# Antibody substitutions at a helical site on a DksA/TraR zinc finger protein

A glutamate on a target helix lies in the middle of the site, within reach of several antibody loops. The target is a DksA/TraR C4-type zinc finger domain-containing protein from Microbacterium, and the binder is an antibody Fv. All structures and changes in binding described here are computed, and none is measured.

Target: MSVDTAFSSAPTVDYTRTRQFLQKELEEREAAIRESRPTSAPNVDPVSWATSQATQRVIDQITAALERIDAGTYGRCIRCRGPIVAARLEIMPYAENCIDCQRDVDRR

Starting design: VH: EVQLQQSGAELVKPGASVKLSCTASGFTITTYSIHWVKQRPEQGLEWIGRIFSRDGSIKYDPKFQGKATITADTSSNTAYLQLSSLTSEDTAVYYCARRMSMDYWGQGTTLTVSS VL: DIVLTQSQKFMSTSVGDRVSVTCKASQNVDNYLAWYQQKPGQSPKALIYSASTRYSGVPDRFTGSGSGTDFTLTISNVQSEDLAEYFCQQYYGGTATFGGGTKLEIK

In silico complex, binder last:
């Protein structure tokens, strides 16, 4: 019996608008981080560095979502592989986890 | 700056196995898929497969099923390509690249399979 | 399997000229097409993704066009450093294949 890897290629769903939205969000956040990049060391200006790191984490999530669209795995929870409900993806297109798995991540 | 640093040239005998490495700097390999590409003179570029360690997905071109194994170690920010049962047809330069649209490429690893 | 055909294996041109490299897909790949430049002895360098979008740092003289099955990389005002082999690549449906390449000579 042949066993697929973690994901099979999803059926063709048109994510063109989602892709455009995520690309725009990525460009805006990348521009914002360049304009406000900390000029002091992390131990001198820890608040500015924490803000920059939080923005970078969202940039990473958007980037990974774009990659999932191109790779055909978008719309599946990266922890449990179950579907992410459409309403959640409509509000947060770069969401990586279903609601239940996201609650587990947030408790940490 | 984004870089993909590949392991050094390999000279191996037919029938052996080899494991090539690709270490990323300037980004975390969980953010992008990592791809392996084979290049032989006159044969051009052949996609071997990719790993996207963020969601655990791995995909191979059917021509490389059973020949190639792609893995990653997120703690060392390194992806690997293992090639088994080597023959002269495996003599090539092997590249790693990131993303489906392959925006950055490693410098390549030359593999020579010779008796 | 999606086959990409670059029918021109070799092209010769002169500095200042305009040249077009073609790539034909055996089936629809929408705009999931990329272009690469590979100079002798070097790894490939990304030029274009999504058929027509230049990567940052790629000169404006490189233009990608087309969708579906017929794609073109146009190099305007060719420079001597454009001596290279050019490859198309599709990434439709989560897989990738490459065209056979087109070697551009500058005279």
């Amino acid at each position: 019996m042949s066993v697929d890897t973690a994901f099979s290629s999803a059926p063709t769903v048109d994510y063109t608008r989602t892709r455009q939205f995520l690309q725009k969000e990525l460009e805006e956040r990348e521009a914002a981080i360049r304009e406000s990049r900390p000029t002091s060391a992390p131990n001198v200006d820890p608040v500015s560095w924490a803000t920059s790191q939080a923005t970078q984490r969202v940039i990473d999530q958007i980037t990974a979502a774009l990659e999932r669209i191109d790779a055909g795995t978008y719309g599946r929870c990266i922890r449990c592989r179950g579907p992410i409900v459409a309403a959640r993806l409509e509000i947060m297109p770069y969401a990586e986890n279903c609601i239940d798995c996201q609650r587990d991540v947030d408790r940490r | 700056e984004v870089q993909l640093q590949q392991s050094g040239a390999e000279l191996v005998k037919p029938g052996a196995s080899v494991k090539l490495s690709c270490t990323a700097s300037g980004f975390t390999i969980t953010t992008y898929s990592i791809h392996w590409v084979k290049q032989r003179p006159e044969q051009g570029l052949e996609w071997i497969g990719r790993i996207f360690s963020r969601d655990g997905s791995i995909k191979y071109d059917p021509k490389f099923q059973g020949k190639a194994t792609i893995t990653a170690d997120t703690s060392s920010n390194t992806a690997y390509l293992q090639l088994s049962s080597l023959t002269s047809e495996d003599t090539a330069v092997y590249y790693c690249a990131r993303r489906m649209s392959m925006d950055y490429w490693g410098q390549g690893t030359t593999l020579t399979v010779s008796s | 399997d999606i086959v990409l055909t670059q029918s021109q294996k070799f092209m010769s041109t002169s500095v200042g000229d305009r040249v077009s490299v073609t790539c034909k897909a055996s089936q629809n790949v929408d705009n999931y097409l990329a272009w690469y430049q590979q100079k002798p002895g070097q790894s490939p360098k990304a030029l274009i993704y999504s058929a027509s979008t230049r990567y940052s740092g790629v000169p404006d003289r490189f233009t990608g066009s087309g969708s579906g099955t017929d794609f073109t990389l146009t190099i305007s005002n060719v420079q001597s450093e454009d001596l290279a082999e050019y490859f198309c690549q599709q990434y439709y449906g989560g897989t990738a294949t490459f065209g056979g390449g087109t070697k551009l000579e500058i005279k």

Numbering is sequential along each chain. Antibody residues are marked VH or VL, and unmarked residues belong to the target. At the start, the glutamate, Glu67, meets VH Ser33, VH Phe52 and the backbone of VH Met100. Along the same helix, VH Thr31 and VH Tyr32 rest on Thr63, while VH Met100 and VL Tyr91 cover Asp70. CDR-H2 reaches toward Ile78, Arg81 and Glu96 in the neighbouring loops. Each mutant is compared with the working design, the best obtained up to that point.

(1) The first mutant changes VH Asp55 to Ser, VH Ser57 to Asp, VL Tyr92 to Arg and VL Gly94 to Val. VH Asp55 in CDR-H2 lies against Ile78 and forms hydrogen bonds with Thr73 and, through backbone, Arg81. VL Gly94 grazes Asp70 and Ala71, and the other two make no lasting contact. The combination is predicted to be strongly deleterious. No reliable complex emerges, and the substitutions cannot be judged separately.

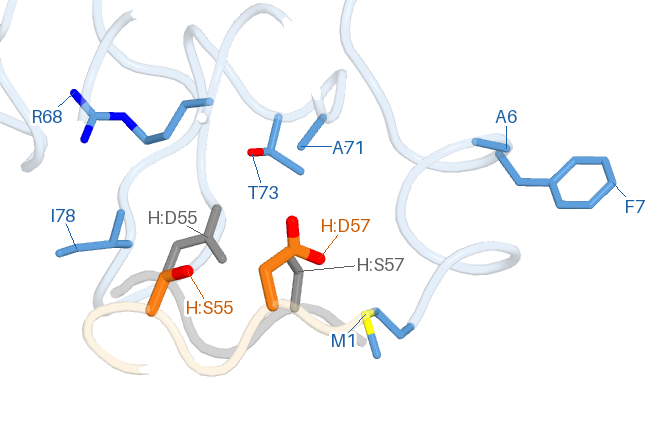
VH Asp55 to Ser and VH Ser57 to Asp near Arg68, Thr73 and Ile78, with old side chains gray, new ones orange and target residues blue. Only one of the repeated predictions is pictured each time, with dashes for its possible hydrogen bonds; the discussion ignores those that don't recur across predictions.

(2) VH Asp55 to Asn alters only the residue touching Thr73, Ile78 and Arg81. It is expected to hurt greatly, and the antibody's placement becomes uncertain. Asparagine keeps the shape of aspartate without its charge, which suggests that a carboxylate matters in this arginine-rich region.

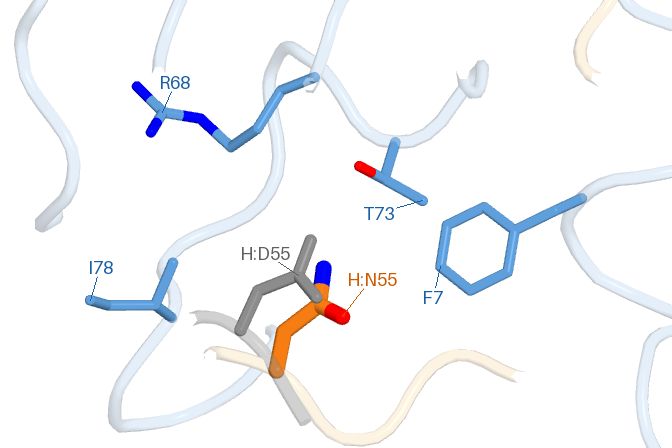
VH Asp55 to Asn beside Arg68, Thr73 and Ile78.

(3) VL Gly94 to Trp replaces the CDR-L3 residue that brushes Asp70 and Ala71. The prediction is strongly deleterious, with no dependable binding arrangement. There is probably too little room for an indole ring here, or the loop may need the flexibility of glycine.

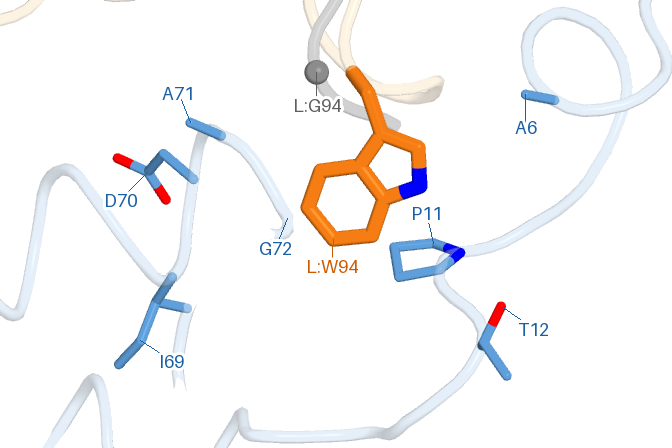
VL Gly94 to Trp near Asp70, Ala71 and Gly72.

(4) VH Ser33 to His is paired with VL Tyr92 to Leu. The CDR-H1 serine hydrogen bonds to Glu67, whereas the tyrosine has no steady partner. This pair is predicted to be highly beneficial and becomes the working design. VH His33 lies against Glu67, with side-chain and backbone hydrogen bonding. VH Tyr32 now touches the glutamate too, and VH Arg99 forms a salt bridge with it, although hydrogen bonds from VH Met100 to Glu67 and VL Ser50 to Arg19 disappear. Since VL Leu92 remains out of contact, the histidine is the likelier cause, but it is not tested alone.

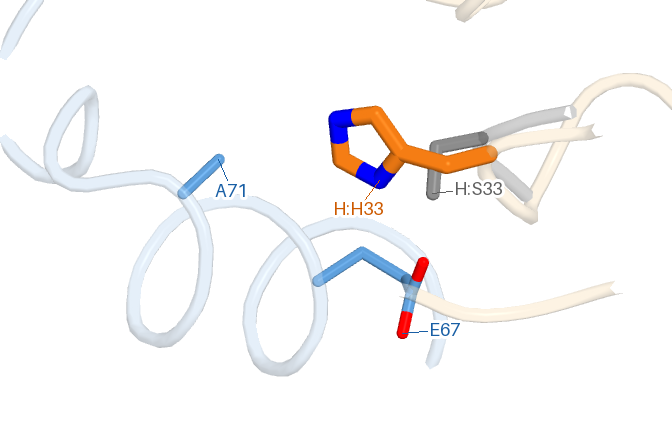
VH Ser33 to His beside Glu67 and Ala71.

(5) This mutant combines VH Thr31 to Arg, VH Asp55 to Phe, VH Arg99 to His and VL Tyr32 to Phe. The old residues respectively touch Asp60 and Thr63, rest on Ile78, pair with Glu67, and skim Arg19, Ile69 and Asp70. A large deleterious effect is predicted, and the antibody docks differently. VH Arg31 pairs with Asp60, VH Phe55 moves onto Ala64 and Glu67, VH His99 bonds to Glu30, and VL Phe32 meets Gln20, Gln23, Lys24 and Glu27. These contacts apparently fail to replace the original network.

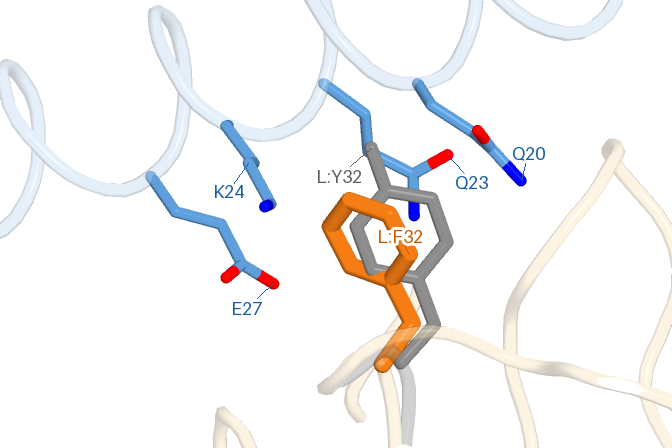
VL Tyr32 to Phe in superposed models, with Gln20, Gln23, Lys24 and Glu27.

(6) VH Thr31 to Asp and VH Arg99 to Asn alter the contact with Asp60 and Thr63 and the CDR-H3 salt bridge to Glu67. Together they are expected to hurt severely, leaving no credible complex. Adding an acid near Asp60 and removing a base near Glu67 could each be unfavorable on this acidic helix.

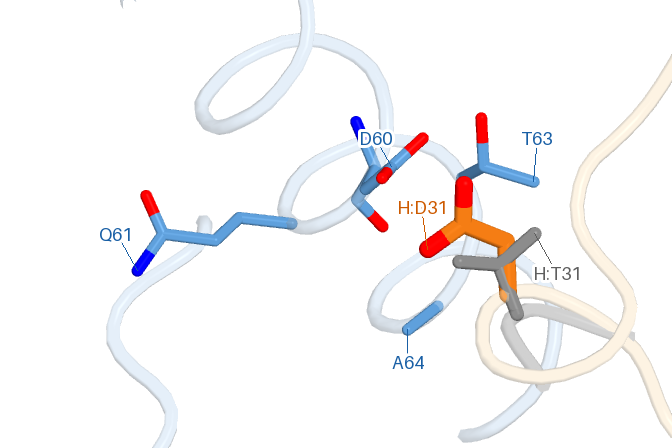
VH Thr31 to Asp in superposed models, near Asp60, Thr63 and Ala64.

(7) The substitutions here are VH Tyr32 to Asp, VH Phe52 to Lys, VH Asp55 to Thr and VH Arg99 to Asn. The aromatic residues cover Thr63, Ala64 and Glu67 between them, the aspartate touches Ile78, and the arginine pairs with Glu67. The set is predicted to be very deleterious, and its binding mode is unresolved. Much of the enclosure around Glu67 is removed at once, a plausible explanation that singles out no one substitution.

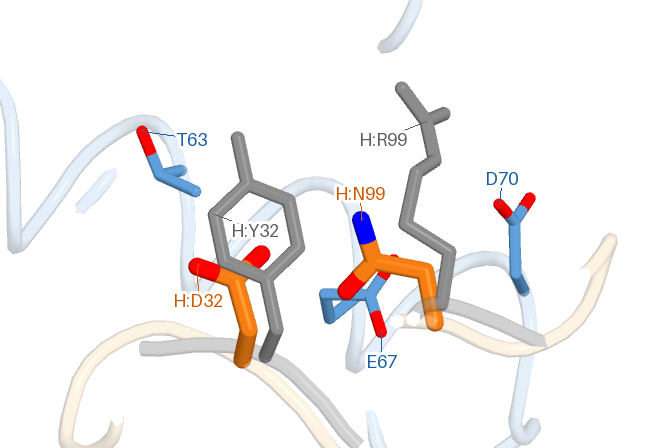
VH Arg99 to Asn and VH Tyr32 to Asp in superposed models, with Thr63, Glu67 and Asp70.

(8) VH Thr31 to Val exchanges a hydroxyl for a methyl group where CDR-H1 meets Asp60 and Thr63. The substitution is expected to help and is carried forward. Valine touches the same residues, so the gain may come from placing a less polar group of the same branched shape against the helix.

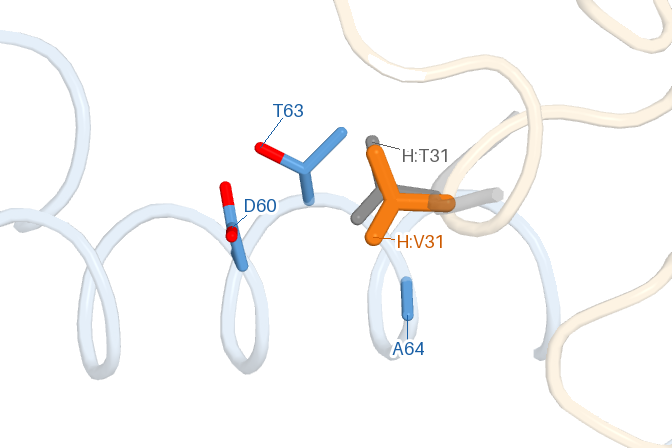
VH Thr31 to Val beside Asp60, Thr63 and Ala64.

(9) VL Tyr49 to Asp changes a framework residue with no persistent target contact. The result is predicted to be neutral, and the tyrosine stays. The aspartate does form a salt bridge with Arg19, but an ion pair at the edge of an interface may only repay the cost of displacing water.

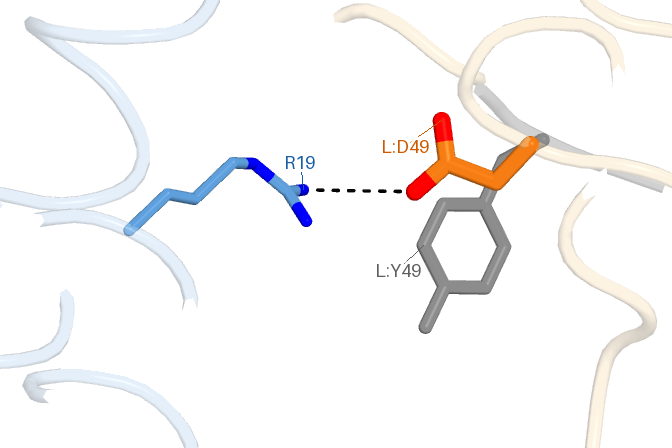
VL Tyr49 to Asp beside Arg19.

(10) VH Val31 to Leu accompanies VH Asp55 to Asn, VL Tyr32 to Val and VL Gly93 to Ser. In that order, the old residues contact Asp60 and Thr63, Ile78 and Arg81, Asp70, and, faintly, Ala71. The mutant is expected to hurt substantially. As the antibody shifts, VH Leu31 loses Thr63, VH Asn55 loses the Arg81 bond, VL Val32 scarcely reaches Asp70, and VL Ser93 meets Phe7. The asparagine, already unfavorable alone, may account for much of the loss.

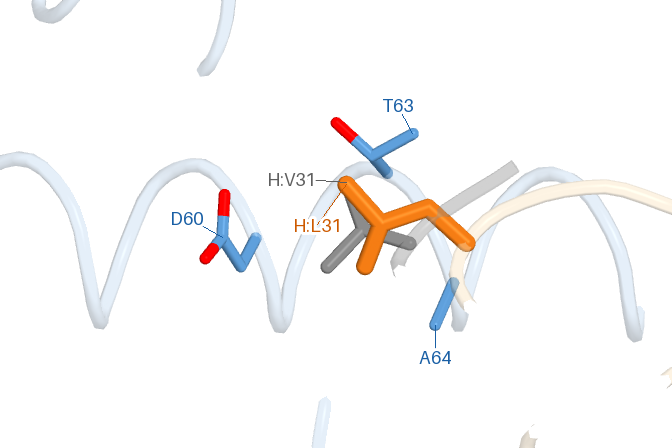
VH Val31 to Leu near Asp60, Thr63 and Ala64.

(11) VL Asn31 to Asp adds a charge at a CDR-L1 position with no regular target partner. Its predicted effect is neutral, and it is not retained. The aspartate also makes no steady contact and is presumably too distant to matter.

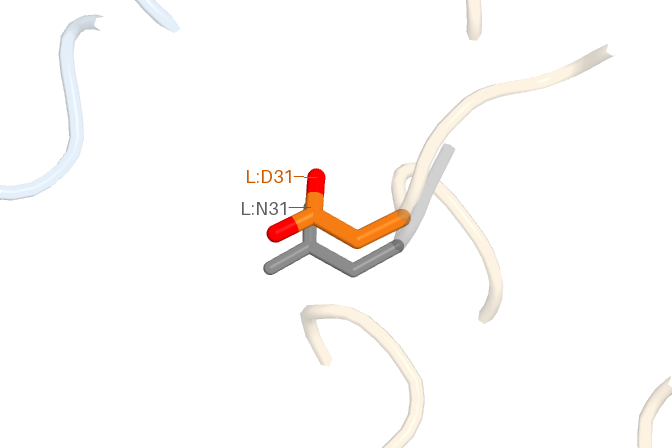
VL Asn31 to Asp, with no target residue close enough to be drawn.

(12) VH Arg54 to Lys replaces a CDR-H2 residue that lies on Ala64 and forms a salt bridge with Glu96. This is predicted to be deleterious. Lysine keeps both interactions, and VH Val31 gains Ala64, so the contacts do not explain the loss. The broad guanidinium group may simply suit Glu96 better.

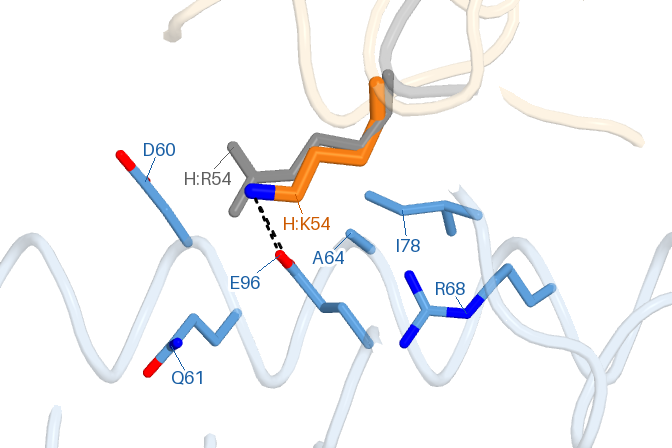
VH Arg54 to Lys near Ala64, Arg68 and Glu96.

(13) VH His33 to Lys is made with VH Ser57 to Asn. The histidine is hydrogen bonded to Glu67, while the serine has no stable contact. The pair is expected to hurt badly and yields no trustworthy complex. A flexible lysine may fit poorly where the ring sits, although the asparagine could also contribute.

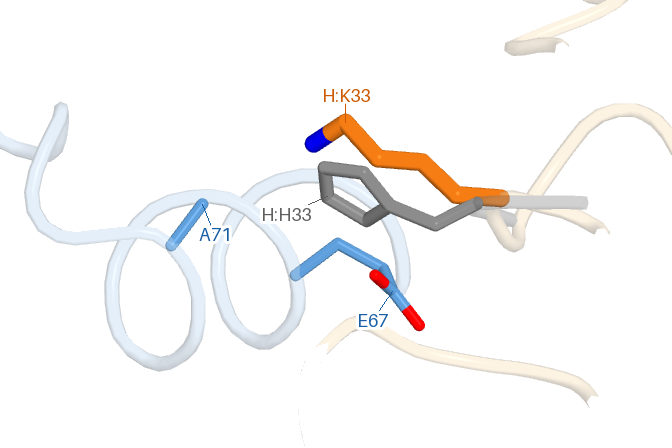
VH His33 to Lys beside Glu67 and Ala71.

(14) This mutant carries VH Val31 to Ile, VH Gly56 to Asn, VL Tyr32 to Lys and VL Leu92 to Tyr. The valine rests on Asp60 and Thr63 and the tyrosine on Asp70, while the others have no steady contact. The combination is predicted to be beneficial and becomes the working design. VH Ile31 keeps the valine's partners, VH Asn56 grazes Arg81, and VL Tyr92 stays clear of the target. VL Lys32 touches Asp70 and hydrogen bonds to the backbone of Ile69 and Asp70. Nearby, VH Asp55 gains Arg68, and VH Arg54 moves from Ala64 toward Glu96 and the like-charged Arg68. Lysine is well suited to exposed carbonyls at the end of a helix, but its share of the gain is not isolated.

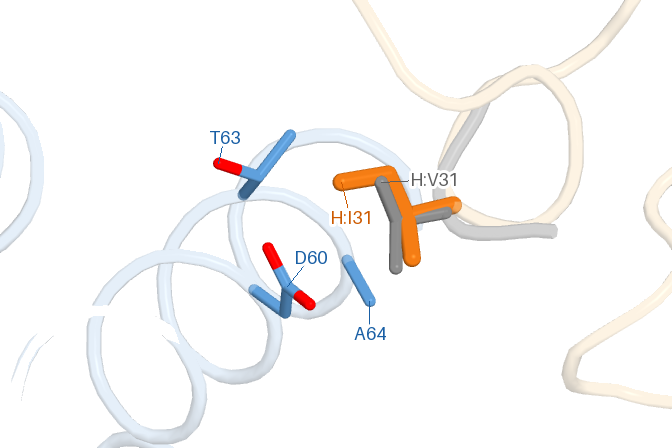
VH Val31 to Ile beside Asp60, Thr63 and Ala64.

(15) VH Ile31 to Val, VH His33 to Ser, VL Lys32 to Tyr and VL Tyr92 to Asp are applied together. The first three positions hold the helix from Asp60 to Asp70, and the last has no steady partner. The predicted outcome is strongly deleterious. In a shifted complex, VL Tyr32 meets Arg19 and Gln23, VL Asp92 pairs with Arg19, and VH Val31 loses Thr63. VH Ser33 still bonds to Glu67, but VH Tyr32 and VH Arg99 let go of it, consistent with histidine organizing that cluster.

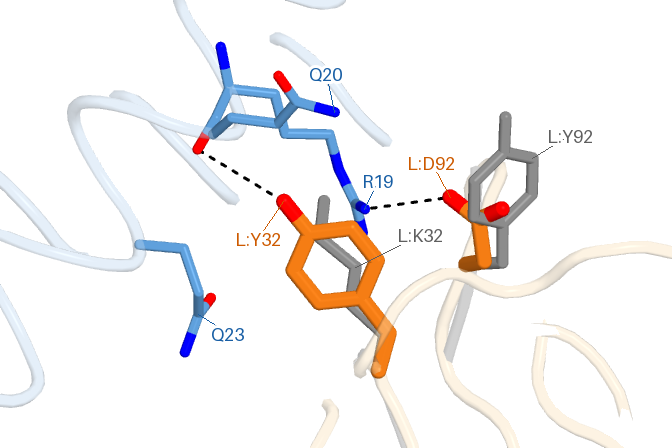
VL Lys32 to Tyr and VL Tyr92 to Asp in superposed models, with Arg19, Gln20 and Gln23.

(16) VH Phe52 to Val joins VH Asn56 to Gln, VH Arg99 to Asn and VL Lys32 to Ser. The phenylalanine covers Ala64 and Glu67, and the asparagine brushes Arg81. The arginine, though close to Arg19, bridges Glu67 and Asp70, and the lysine bonds to the helix end. These changes are expected to hurt greatly, and no convincing complex is found. Losing a ring and both positive charges probably leaves the acidic helix poorly matched.

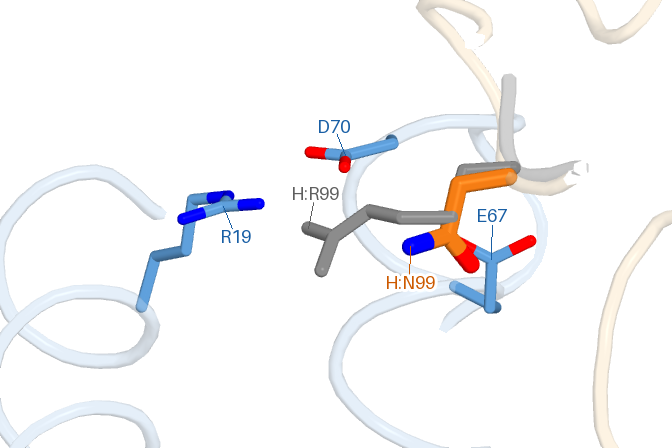
VH Arg99 to Asn in superposed models, near Arg19, Glu67 and Asp70.

(17) VH His33 to Arg changes only the ring that hydrogen bonds to Glu67. It is predicted to be highly deleterious. The arginine forms a salt bridge with Glu67 and touches Ala71, but the antibody shifts and VH Phe52 leaves Ala64 and Glu67. VH Arg54 reaches Ile78, and VH Met100 regains its bond to Glu67. Taken with the lysine mutant, this suggests that compact shape matters more here than positive charge.

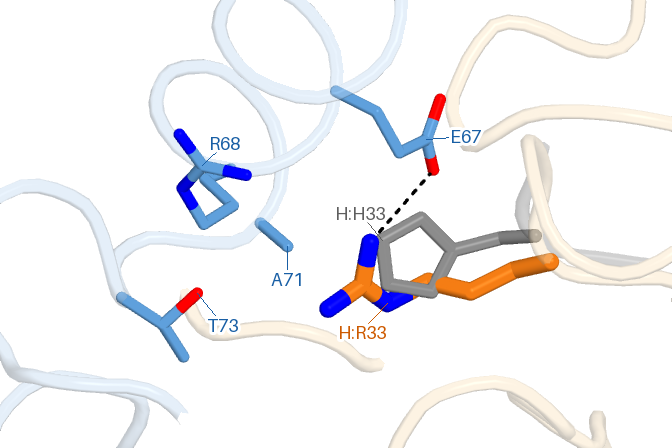
VH His33 to Arg near Glu67, Arg68 and Ala71.

(18) VH Ile31 to Leu and VH Arg54 to Trp replace the residues on Asp60 and Thr63 and on Glu96, respectively. A large deleterious effect is predicted. The antibody slides, bringing VH Leu31 onto Ile78 and VH Trp54 against Arg76, Ile78 and Arg81, with backbone hydrogen bonding to the last two. The Glu96 salt bridge is lost, as is that between VH Asp55 and Arg68, and the new packing seems not to compensate.

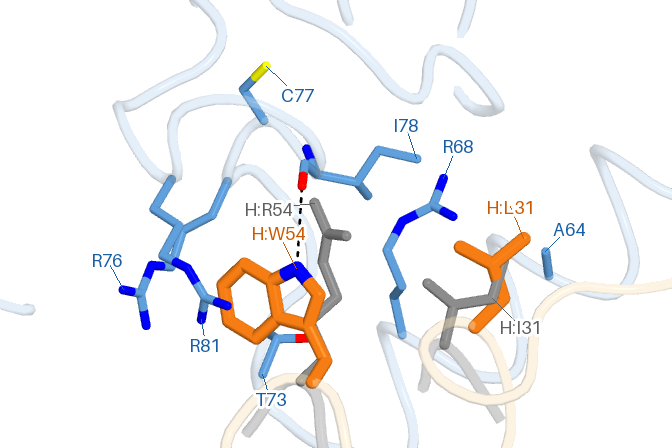
VH Arg54 to Trp and VH Ile31 to Leu in superposed models, with Arg76, Ile78 and Arg81.

The best design overall is mutant 14, which has a confidently modelled interface and is predicted to bind far better than the start. Its net substitutions are VH Thr31 to Ile, VH Ser33 to His, VH Gly56 to Asn and VL Tyr32 to Lys.

Final design: VH: EVQLQQSGAELVKPGASVKLSCTASGFTITIYHIHWVKQRPEQGLEWIGRIFSRDNSIKYDPKFQGKATITADTSSNTAYLQLSSLTSEDTAVYYCARRMSMDYWGQGTTLTVSS VL: DIVLTQSQKFMSTSVGDRVSVTCKASQNVDNKLAWYQQKPGQSPKALIYSASTRYSGVPDRFTGSGSGTDFTLTISNVQSEDLAEYFCQQYYGGTATFGGGTKLEIK

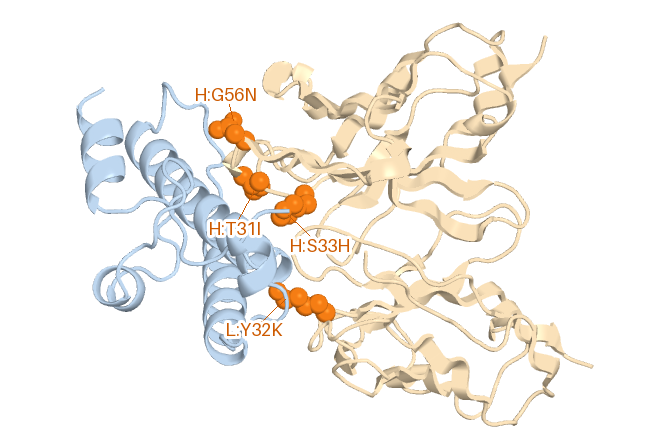
The whole final complex, with the target pale blue, the binder pale orange and side chains that differ from the start as orange spheres.

The predictions favor a binder that encloses Glu67, with histidine at VH 33, aromatic rings at VH 32 and VH 52, and an arginine at VH 99 that also reaches Asp70. The rings and arginine are changed only in combinations, so their individual importance is less certain. Toward Asp60 and Thr63, a β-branched hydrophobic residue is preferred at VH 31. At the helix end, VH Met100 and VL Tyr91 provide packing, lysine at VL 32 appears to suit the backbone carbonyls, and glycine at VL 94 allows a backbone hydrogen bond with Ala71. In CDR-H2, the preference is for arginine at VH 54, facing Glu96, and aspartate at VH 55, among Arg68, Ile78 and Arg81.

The same predictions argue against long basic side chains at VH 33, bulk at VL 94 and loss of charge at VH 55, and even lysine is a poorer choice at VH 54. A new salt bridge is not enough in itself: those to Arg19 bring no predicted gain, and those that accompany a displaced antibody appear only in mutants expected to bind much less well.